# A tryptophan, a helix and the loops beside it: designing a phosphoribosyltransferase minibinder

A tryptophan juts from a short helix near the start of this target, a phosphoribosyltransferase from Micromonosporaceae. Its broad ring and the neighboring loops formed the site for a 72-residue, three-helix minibinder.

Target sequence: MGLDAGGIVPTIALAWASGSQYRLAWKVNLDLPEKLVFHEPHARRLEVFAYGDFKGQRVLIVDDEITTGLTLNNLINALRAAGADVTGVLCLVEDTTGGGRCLLERNEVPLCVLTTL

Starting binder: DEEYPIIELEKLVAKKRAGKSTKKDYERNKELIVEFFNMKLEEVKGSKRKVRAWKKAAPKFLKLVDELVAAN

A model of the two together, with the target as the first chain:
């Protein structure tokens, strides 16, 4: 599962490498029947949409950078409400001053990062 | 941010799922990943801390991709 915009390329590349399915969360609202809506807390205007049937799926969330973790936490909650098992979050870069790791730990989701600021 | 080559990567995924992937497709996937990291480095060029972190992330991500390919 990858977030628009910076999570998209990493998600597709990992799906290619592993042979796994991938899903994307987009800032564009498409008229599709199976979508989840969640909110970017910094963005005064932005709802984010994840498309597909997530019920009974094991989902790894992939994003480029984690700082506060608020958008990721909202996505985790939305996926769980849809019946998904959120197995973890992978981010390429962590800003350790933002509190995102602590937030995801409280939400009981493992966070793996490649490097830190 | 939305301008990177998503369409080309999606074609490579579809080709791999059909069992038709080649070594040329593998190298193209890696080229697209490098392009992504170059775009990120340009985006963050005003912060030496972010530039350093993203330069370190690139080889780690490529290694992860290689490990996943080898495992599958």
């Amino acid at each position: 599962m990858g977030l628009d915009a910076g999570g998209i390329v990493p998600t597709i590349a990992l799906a290619w490498a592993s042979g796994s399915q991938y899903r994307l969360a987009w800032k564009v609202n498409l008229d599709l029947p199976e979508k989840l809506v969640f909110h970017e807390p910094h963005a005064r205007r932005l709802e984010v949409f994840a498309y597909g049937d997530f019920k009974g799926q094991r989902v790894l969330i992939v994003d480029d950078e984690i700082t506060t973790g608020l958008t990721l936490n909202n996505l985790i909650n939305a996926l769980r409400a849809a019946g998904a098992d959120v197995t973890g979050v992978l981010c390429l870069v962590e800003d350790t001053t933002g509190g995102g790791r602590c937030l995801l730990e409280r939400n009981e989701v493992p966070l793996c990062v490649l490097t830190t600021l | 941010d939305e301008e990177y080559p998503i369409i080309e990567l999606e074609k490579l995924v579809a080709k791999k799922r059909a069992g038709k992937s080649t070594k040329k497709d593998y190298e193209r996937n890696k080229e697209l990943i490098v392009e992504f990291f170059n775009m990120k480095l340009e985006e963050v060029k005003g912060s030496k801390r972010k530039v350093r972190a993203w330069k370190k992330a690139a080889p780690k991500f490529l290694k992860l991709v290689d490990e996943l390919v080898a495992a599958n």

Every structure and outcome here was predicted by computer, and none was measured. Each trial was compared with the baseline, the best design up to that point.

## From Trp16 to Leu117

Trial 1 made the substitution Leu12→Met in binder helix 1 and was predicted to be harmless. Leucine had formed a backbone hydrogen bond with the target's tryptophan, Trp16, whereas methionine only grazed that residue. The position apparently tolerated a flexible hydrophobic chain, but the baseline stayed as it was.

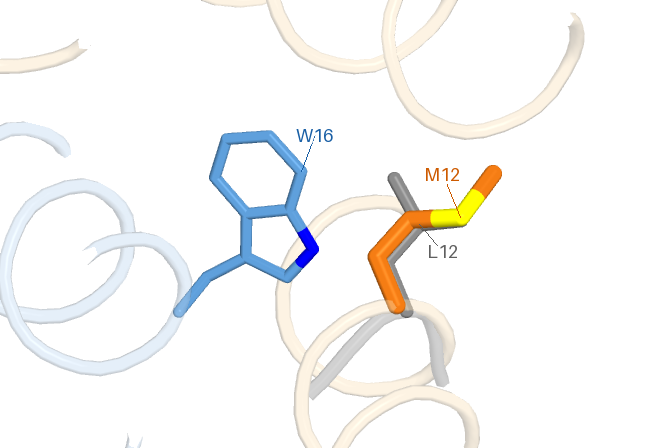
Binder Leu12→Met beside target Trp16, with the old side chain in gray, the new one in orange and target residues in blue. Only one of the repeated predictions is pictured each time, with dashes for its possible hydrogen bonds; a bond that most other predictions lack is treated as absent in the text.

Trial 2 combined Ile6→Leu and Leu12→Glu in helix 1 with Val69→Ile in helix 3, and ranked about level with the baseline. Leu6 kept the contact with target Ile8 and added Ile12, Glu12 only brushed Trp16, and Ile69 lay against Trp16 and Ala17 as valine had. Small gains and losses may have canceled, and none of the three was kept.

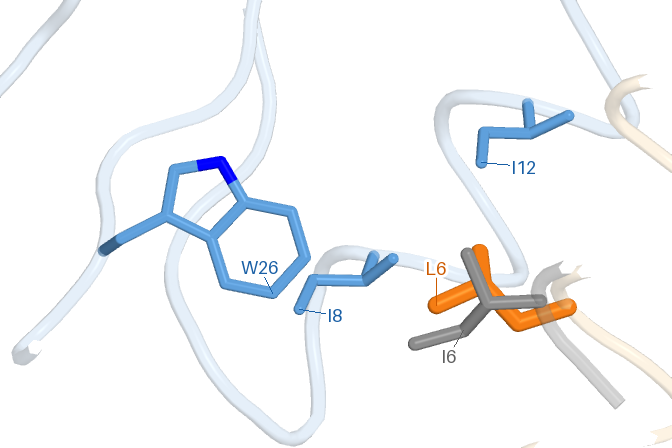
Binder Ile6→Leu with target Ile8, Ile12 and Trp26.

Trial 3, Arg49→Ala in helix 3, left predicted binding essentially unchanged. Arginine had rested against the target's last residue, Leu117, which alanine could hardly reach. That contact seemed to contribute little, and arginine remained in the baseline.

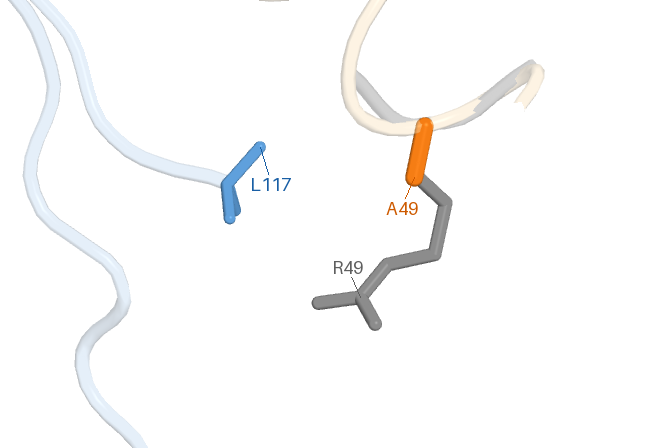
Binder Arg49→Ala near target Leu117.

## The surface around Gly6

Trial 4 placed Phe36→Glu in helix 2 and was neutral by the score, so it was not adopted. The ring had covered target Gly6, Val9, Pro10 and Leu92, while glutamate touched only Val9. The contacts do not explain why shedding so much hydrophobic packing cost so little.

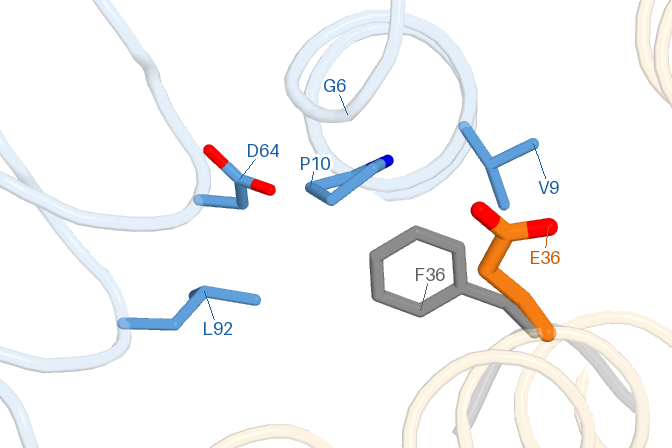
Binder Phe36→Glu among target Gly6, Val9, Pro10, Asp64 and Leu92.

Trial 5 tried Phe36→Tyr, which was predicted to boost binding. Tyrosine retained the packing on target Val9, Pro10 and Leu92 and added a hydrogen bond to the backbone of Gly6. Glycine leaves its backbone accessible, and a ring tipped with a hydroxyl probably suited this mix of greasy and polar surface. Tyr36 entered the baseline.

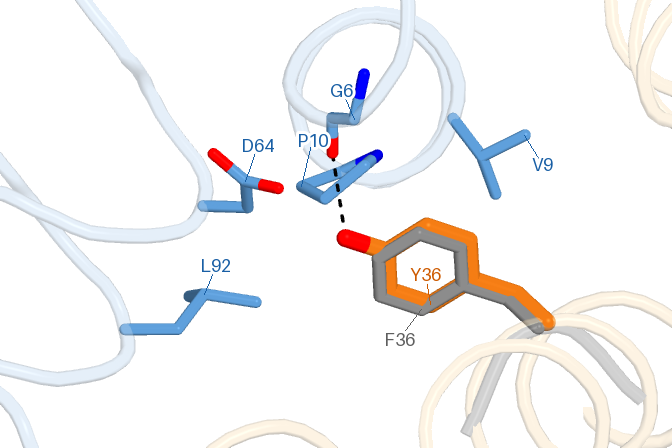
Binder Phe36→Tyr among target Gly6, Val9, Pro10, Asp64 and Leu92.

In trial 6, Glu2→Leu at the start of helix 1 ranked better. Glutamate had scarcely met target Ala5, and in the starting design it sat near the like-charged Asp4. Leucine settled against Ala5, and binder Leu68 also picked up target Leu14. New nonpolar packing, perhaps with less repulsion, was the likely benefit, and Leu2 was carried forward.

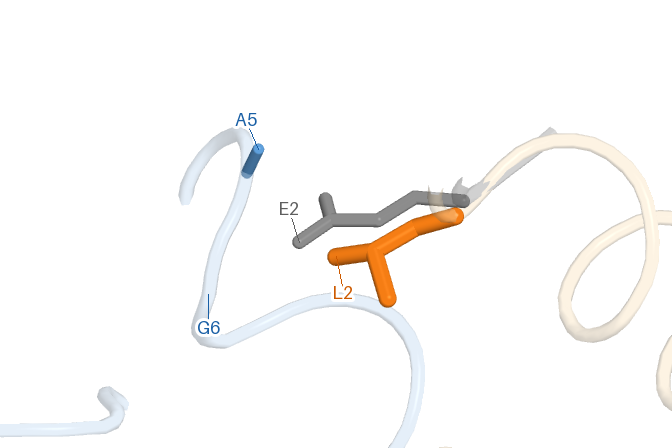
Binder Glu2→Leu next to target Ala5 and Gly6.

## The Asp64 and Leu92 loops

Trial 7 paired Tyr26→His in helix 2 with Trp54→Phe in helix 3 and was predicted to be helpful. Both smaller rings kept their partners: target Trp16 for His26, and Asp64, Leu92 and Val93 for Phe54. Elsewhere, binder Leu12 gained packing on Trp16 and Asn29 on target Ala13, while binder Ala53 shifted from Leu117 to Val93. The helices may have seated more comfortably, though neither substitution could be credited alone. Both were kept.

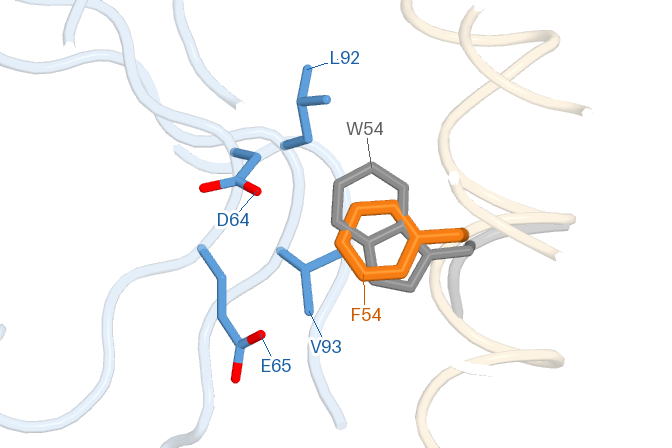
Binder Trp54→Phe with target Asp64, Glu65, Leu92 and Val93.

Trial 8, Lys40→Pro in helix 2 together with Phe54→Met, ranked far worse and was discarded. Lysine had formed a salt bridge with target Asp64, whereas proline made no lasting contact. Met54 held Leu92 and Val93 but also let go of Asp64. Binder Lys50 took over the salt bridge, evidently without making up the loss. Proline's tendency to disrupt helices was a plausible cause, although the missing ring may have mattered too.

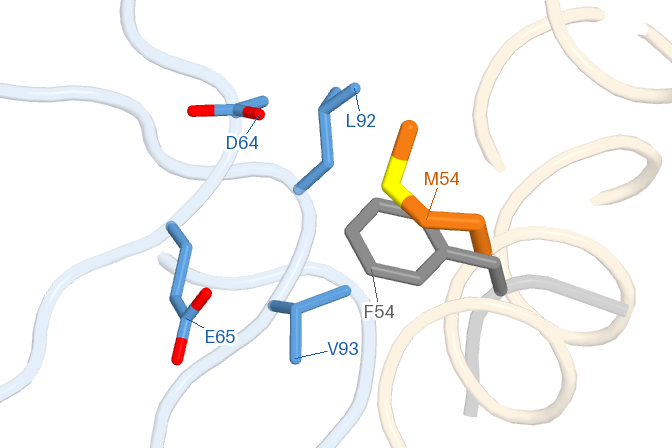
Binder Phe54→Met with target Asp64, Glu65, Leu92 and Val93.

## Tyr22 and Ala5

With trial 9 came Glu10→Phe in helix 1, predicted to diminish binding sharply. Glutamate had leaned on target Ile12 and hydrogen-bonded to Tyr22. Phenylalanine touched Ile12, Tyr22 and Leu24 but could not make that bond, and binder Leu12 lost its packing on Trp16. A polar partner for Tyr22 seemed to matter more than extra hydrophobic surface, so Glu10 stayed.

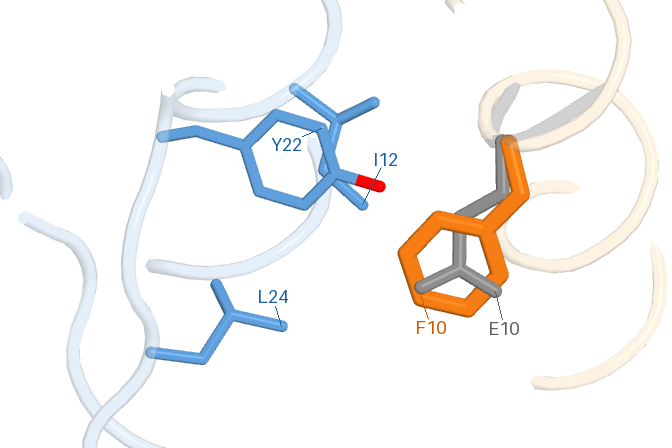
Binder Glu10→Phe beside target Ile12, Tyr22 and Leu24.

Trial 10 made the substitution Leu2→Val and was inferior by the score. Leucine's contact with target Ala5 disappeared, as did some packing on Trp16 and Ala13 further along. Valine is hydrophobic but shorter, which suggested that this position also needed reach. Leucine was retained.

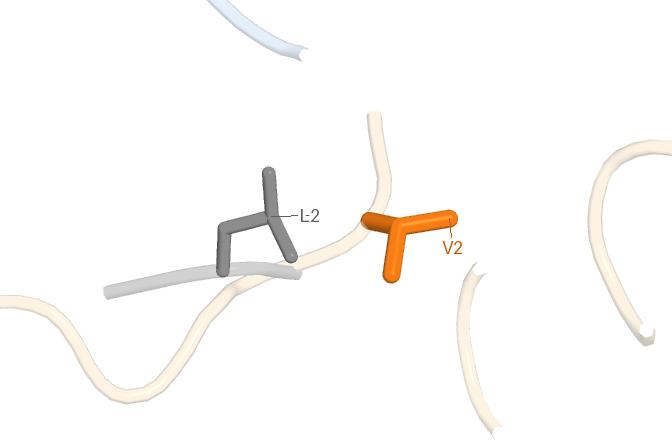
Binder Leu2→Val, with the old binder laid onto the new pose and no target residue close enough to draw.

## The target's C-terminal tail

Trial 11, Ala53→Trp in helix 3, was predicted to be harmful. Alanine had touched target Val93, and tryptophan spanned both Val93 and Leu117, but binder Lys50 lost its own contact with Leu117. The large ring may simply have crowded its neighbor, and the baseline kept alanine.

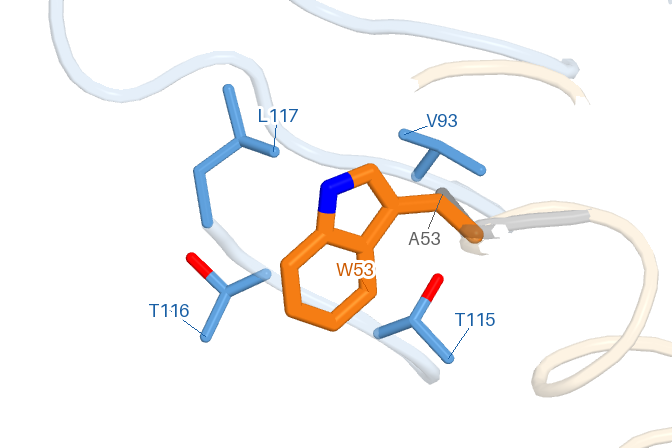
Binder Ala53→Trp with target Val93, Thr115, Thr116 and Leu117.

Trial 12 brought together Asp1→Ser at the binder's N-terminus with Arg49→Ile and Lys56→Arg in helix 3, and was superior by the score. Position 1 had no stable target contact in either form. Ile49 still lay against target Leu117 but gave up a backbone hydrogen bond that arginine had made there in the baseline. Arg56 preserved lysine's packing on Thr115 and added hydrogen bonds to Thr115 and the backbone of Thr116, while binder Ala53 regained Leu117.

Arginine's several hydrogen-bond donors suit such a polar stretch, but its share of the gain was not isolated. All three substitutions joined the baseline.

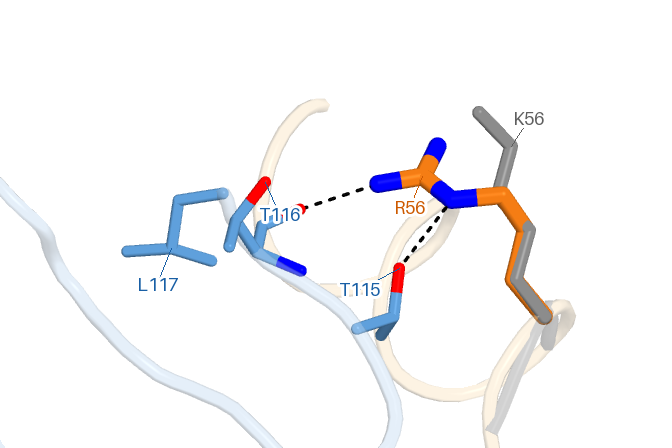
Binder Lys56→Arg along target Thr115, Thr116 and Leu117.

## Along the helix face

Trial 13 introduced Leu9→Phe in helix 1, plus Ala57→Leu and Leu68→Gln in helix 3, and ranked much worse. Phe9 kept leucine's contacts with target Val9, Ile12 and Ala13, and Gln68 remained against Ala17 and Ser18. Leu57 extended from target Leu92 to Leu114 and Thr115. However, binder Glu10 lost both Ile12 and its hydrogen bond to Tyr22. Added bulk may have displaced helix 1, though no single substitution could be blamed, and the set was dropped.

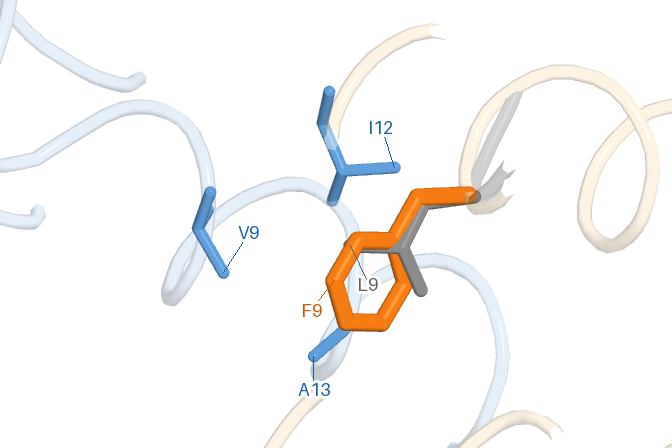
Binder Leu9→Phe against target Val9, Ile12 and Ala13.

Trial 14, Leu12→Tyr in helix 1, was predicted to be strongly harmful and was not kept. Tyrosine lay against target Trp16 as leucine had, and binder Lys16 and Arg17 gained hydrogen bonds to the target backbone. Yet binder Leu9 and Asn29 both lost Ala13, and binder Asp25 lost Trp16. Since methionine and glutamate had been tolerated here in earlier designs, the rigid ring may have pried the surrounding packing apart.

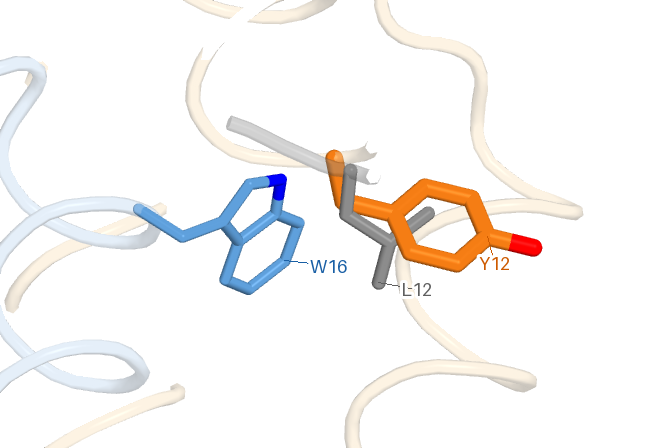
Binder Leu12→Tyr beside target Trp16.

Trial 15 combined Ile33→Phe in helix 2 with Ala57→Gln and Val69→Ile in helix 3, and was far inferior by the score. The original residues had touched target Ala13, Leu92, and Trp16 with Ala17, respectively. The variant could not be placed reliably, so its contacts were unknown. Ile69 had been tolerated in trial 2, which cast tentative suspicion on the larger side chains at 33 and 57. The baseline stood.

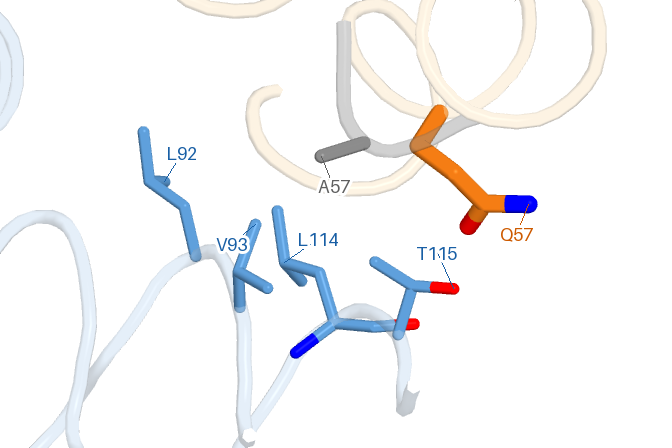
Binder Ala57→Gln with target Leu92, Val93, Leu114 and Thr115.

In trial 16, Leu2→Glu and Glu10→Asp in helix 1, with Tyr36→Phe in helix 2, were predicted to diminish binding greatly. Glu2 lost target Ala5, and Phe36 lost Gly6 while keeping Val9, Pro10 and Leu92. The shorter Asp10 still hydrogen-bonded to Tyr22 but no longer reached Ile12. Two of these substitutions reversed earlier gains, so the aspartate's own effect remained unclear. None was adopted.

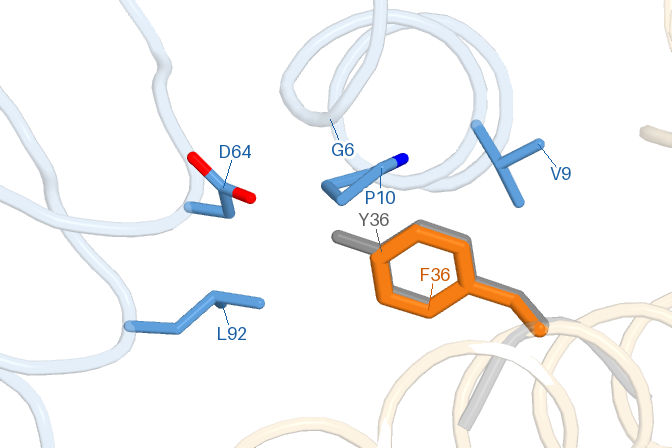
Binder Tyr36→Phe among target Gly6, Val9, Pro10, Asp64 and Leu92.

## The whole interface

The best design came from trial 12. It ranked far better than the start and had a confidently predicted interface, carrying Asp1→Ser, Glu2→Leu, Tyr26→His, Phe36→Tyr, Arg49→Ile, Trp54→Phe and Lys56→Arg.

Final binder: SLEYPIIELEKLVAKKRAGKSTKKDHERNKELIVEYFNMKLEEVKGSKIKVRAFKRAAPKFLKLVDELVAAN

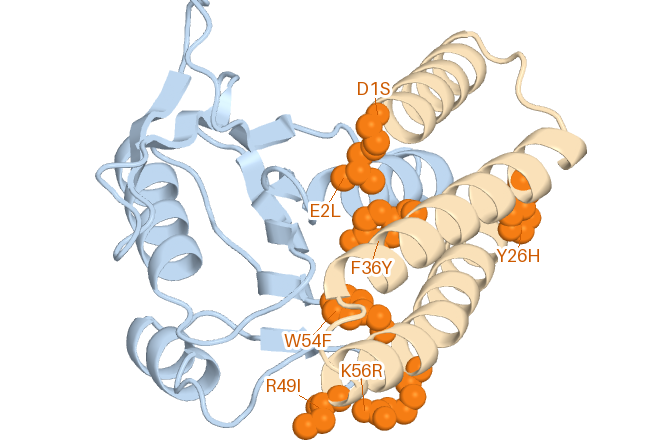
The final complex, with the target in pale blue, the binder in pale orange and side chains that differ from the start as orange spheres.

The predictions favored close, mostly hydrophobic packing along the target helix. Binder Leu9 and Ile33 covered Ala13, while Leu12, Val13, His26 and Val69 helped surround Trp16. Binder Phe61 bridged that helix to target Leu92 and Leu114, with Phe54 on Leu92 and Val93, although most of these positions were never varied alone.

The clearest predicted preferences were for a hydrophobic side chain at binder position 2 long enough to reach target Ala5, glutamate at 10 to bond with Tyr22, and tyrosine at 36 to bond with the Gly6 backbone. Evidence from combined substitutions also supported Lys40 opposite target Asp64 and Arg56 beside Thr115 and Thr116.

The predictions argued against large rings at binder positions 10, 12 and 53 and, less certainly, against proline at 40 or extra bulk at 9, 33 and 57. They favored side chains that filled the available space while leaving their neighbors' packing and hydrogen bonds intact.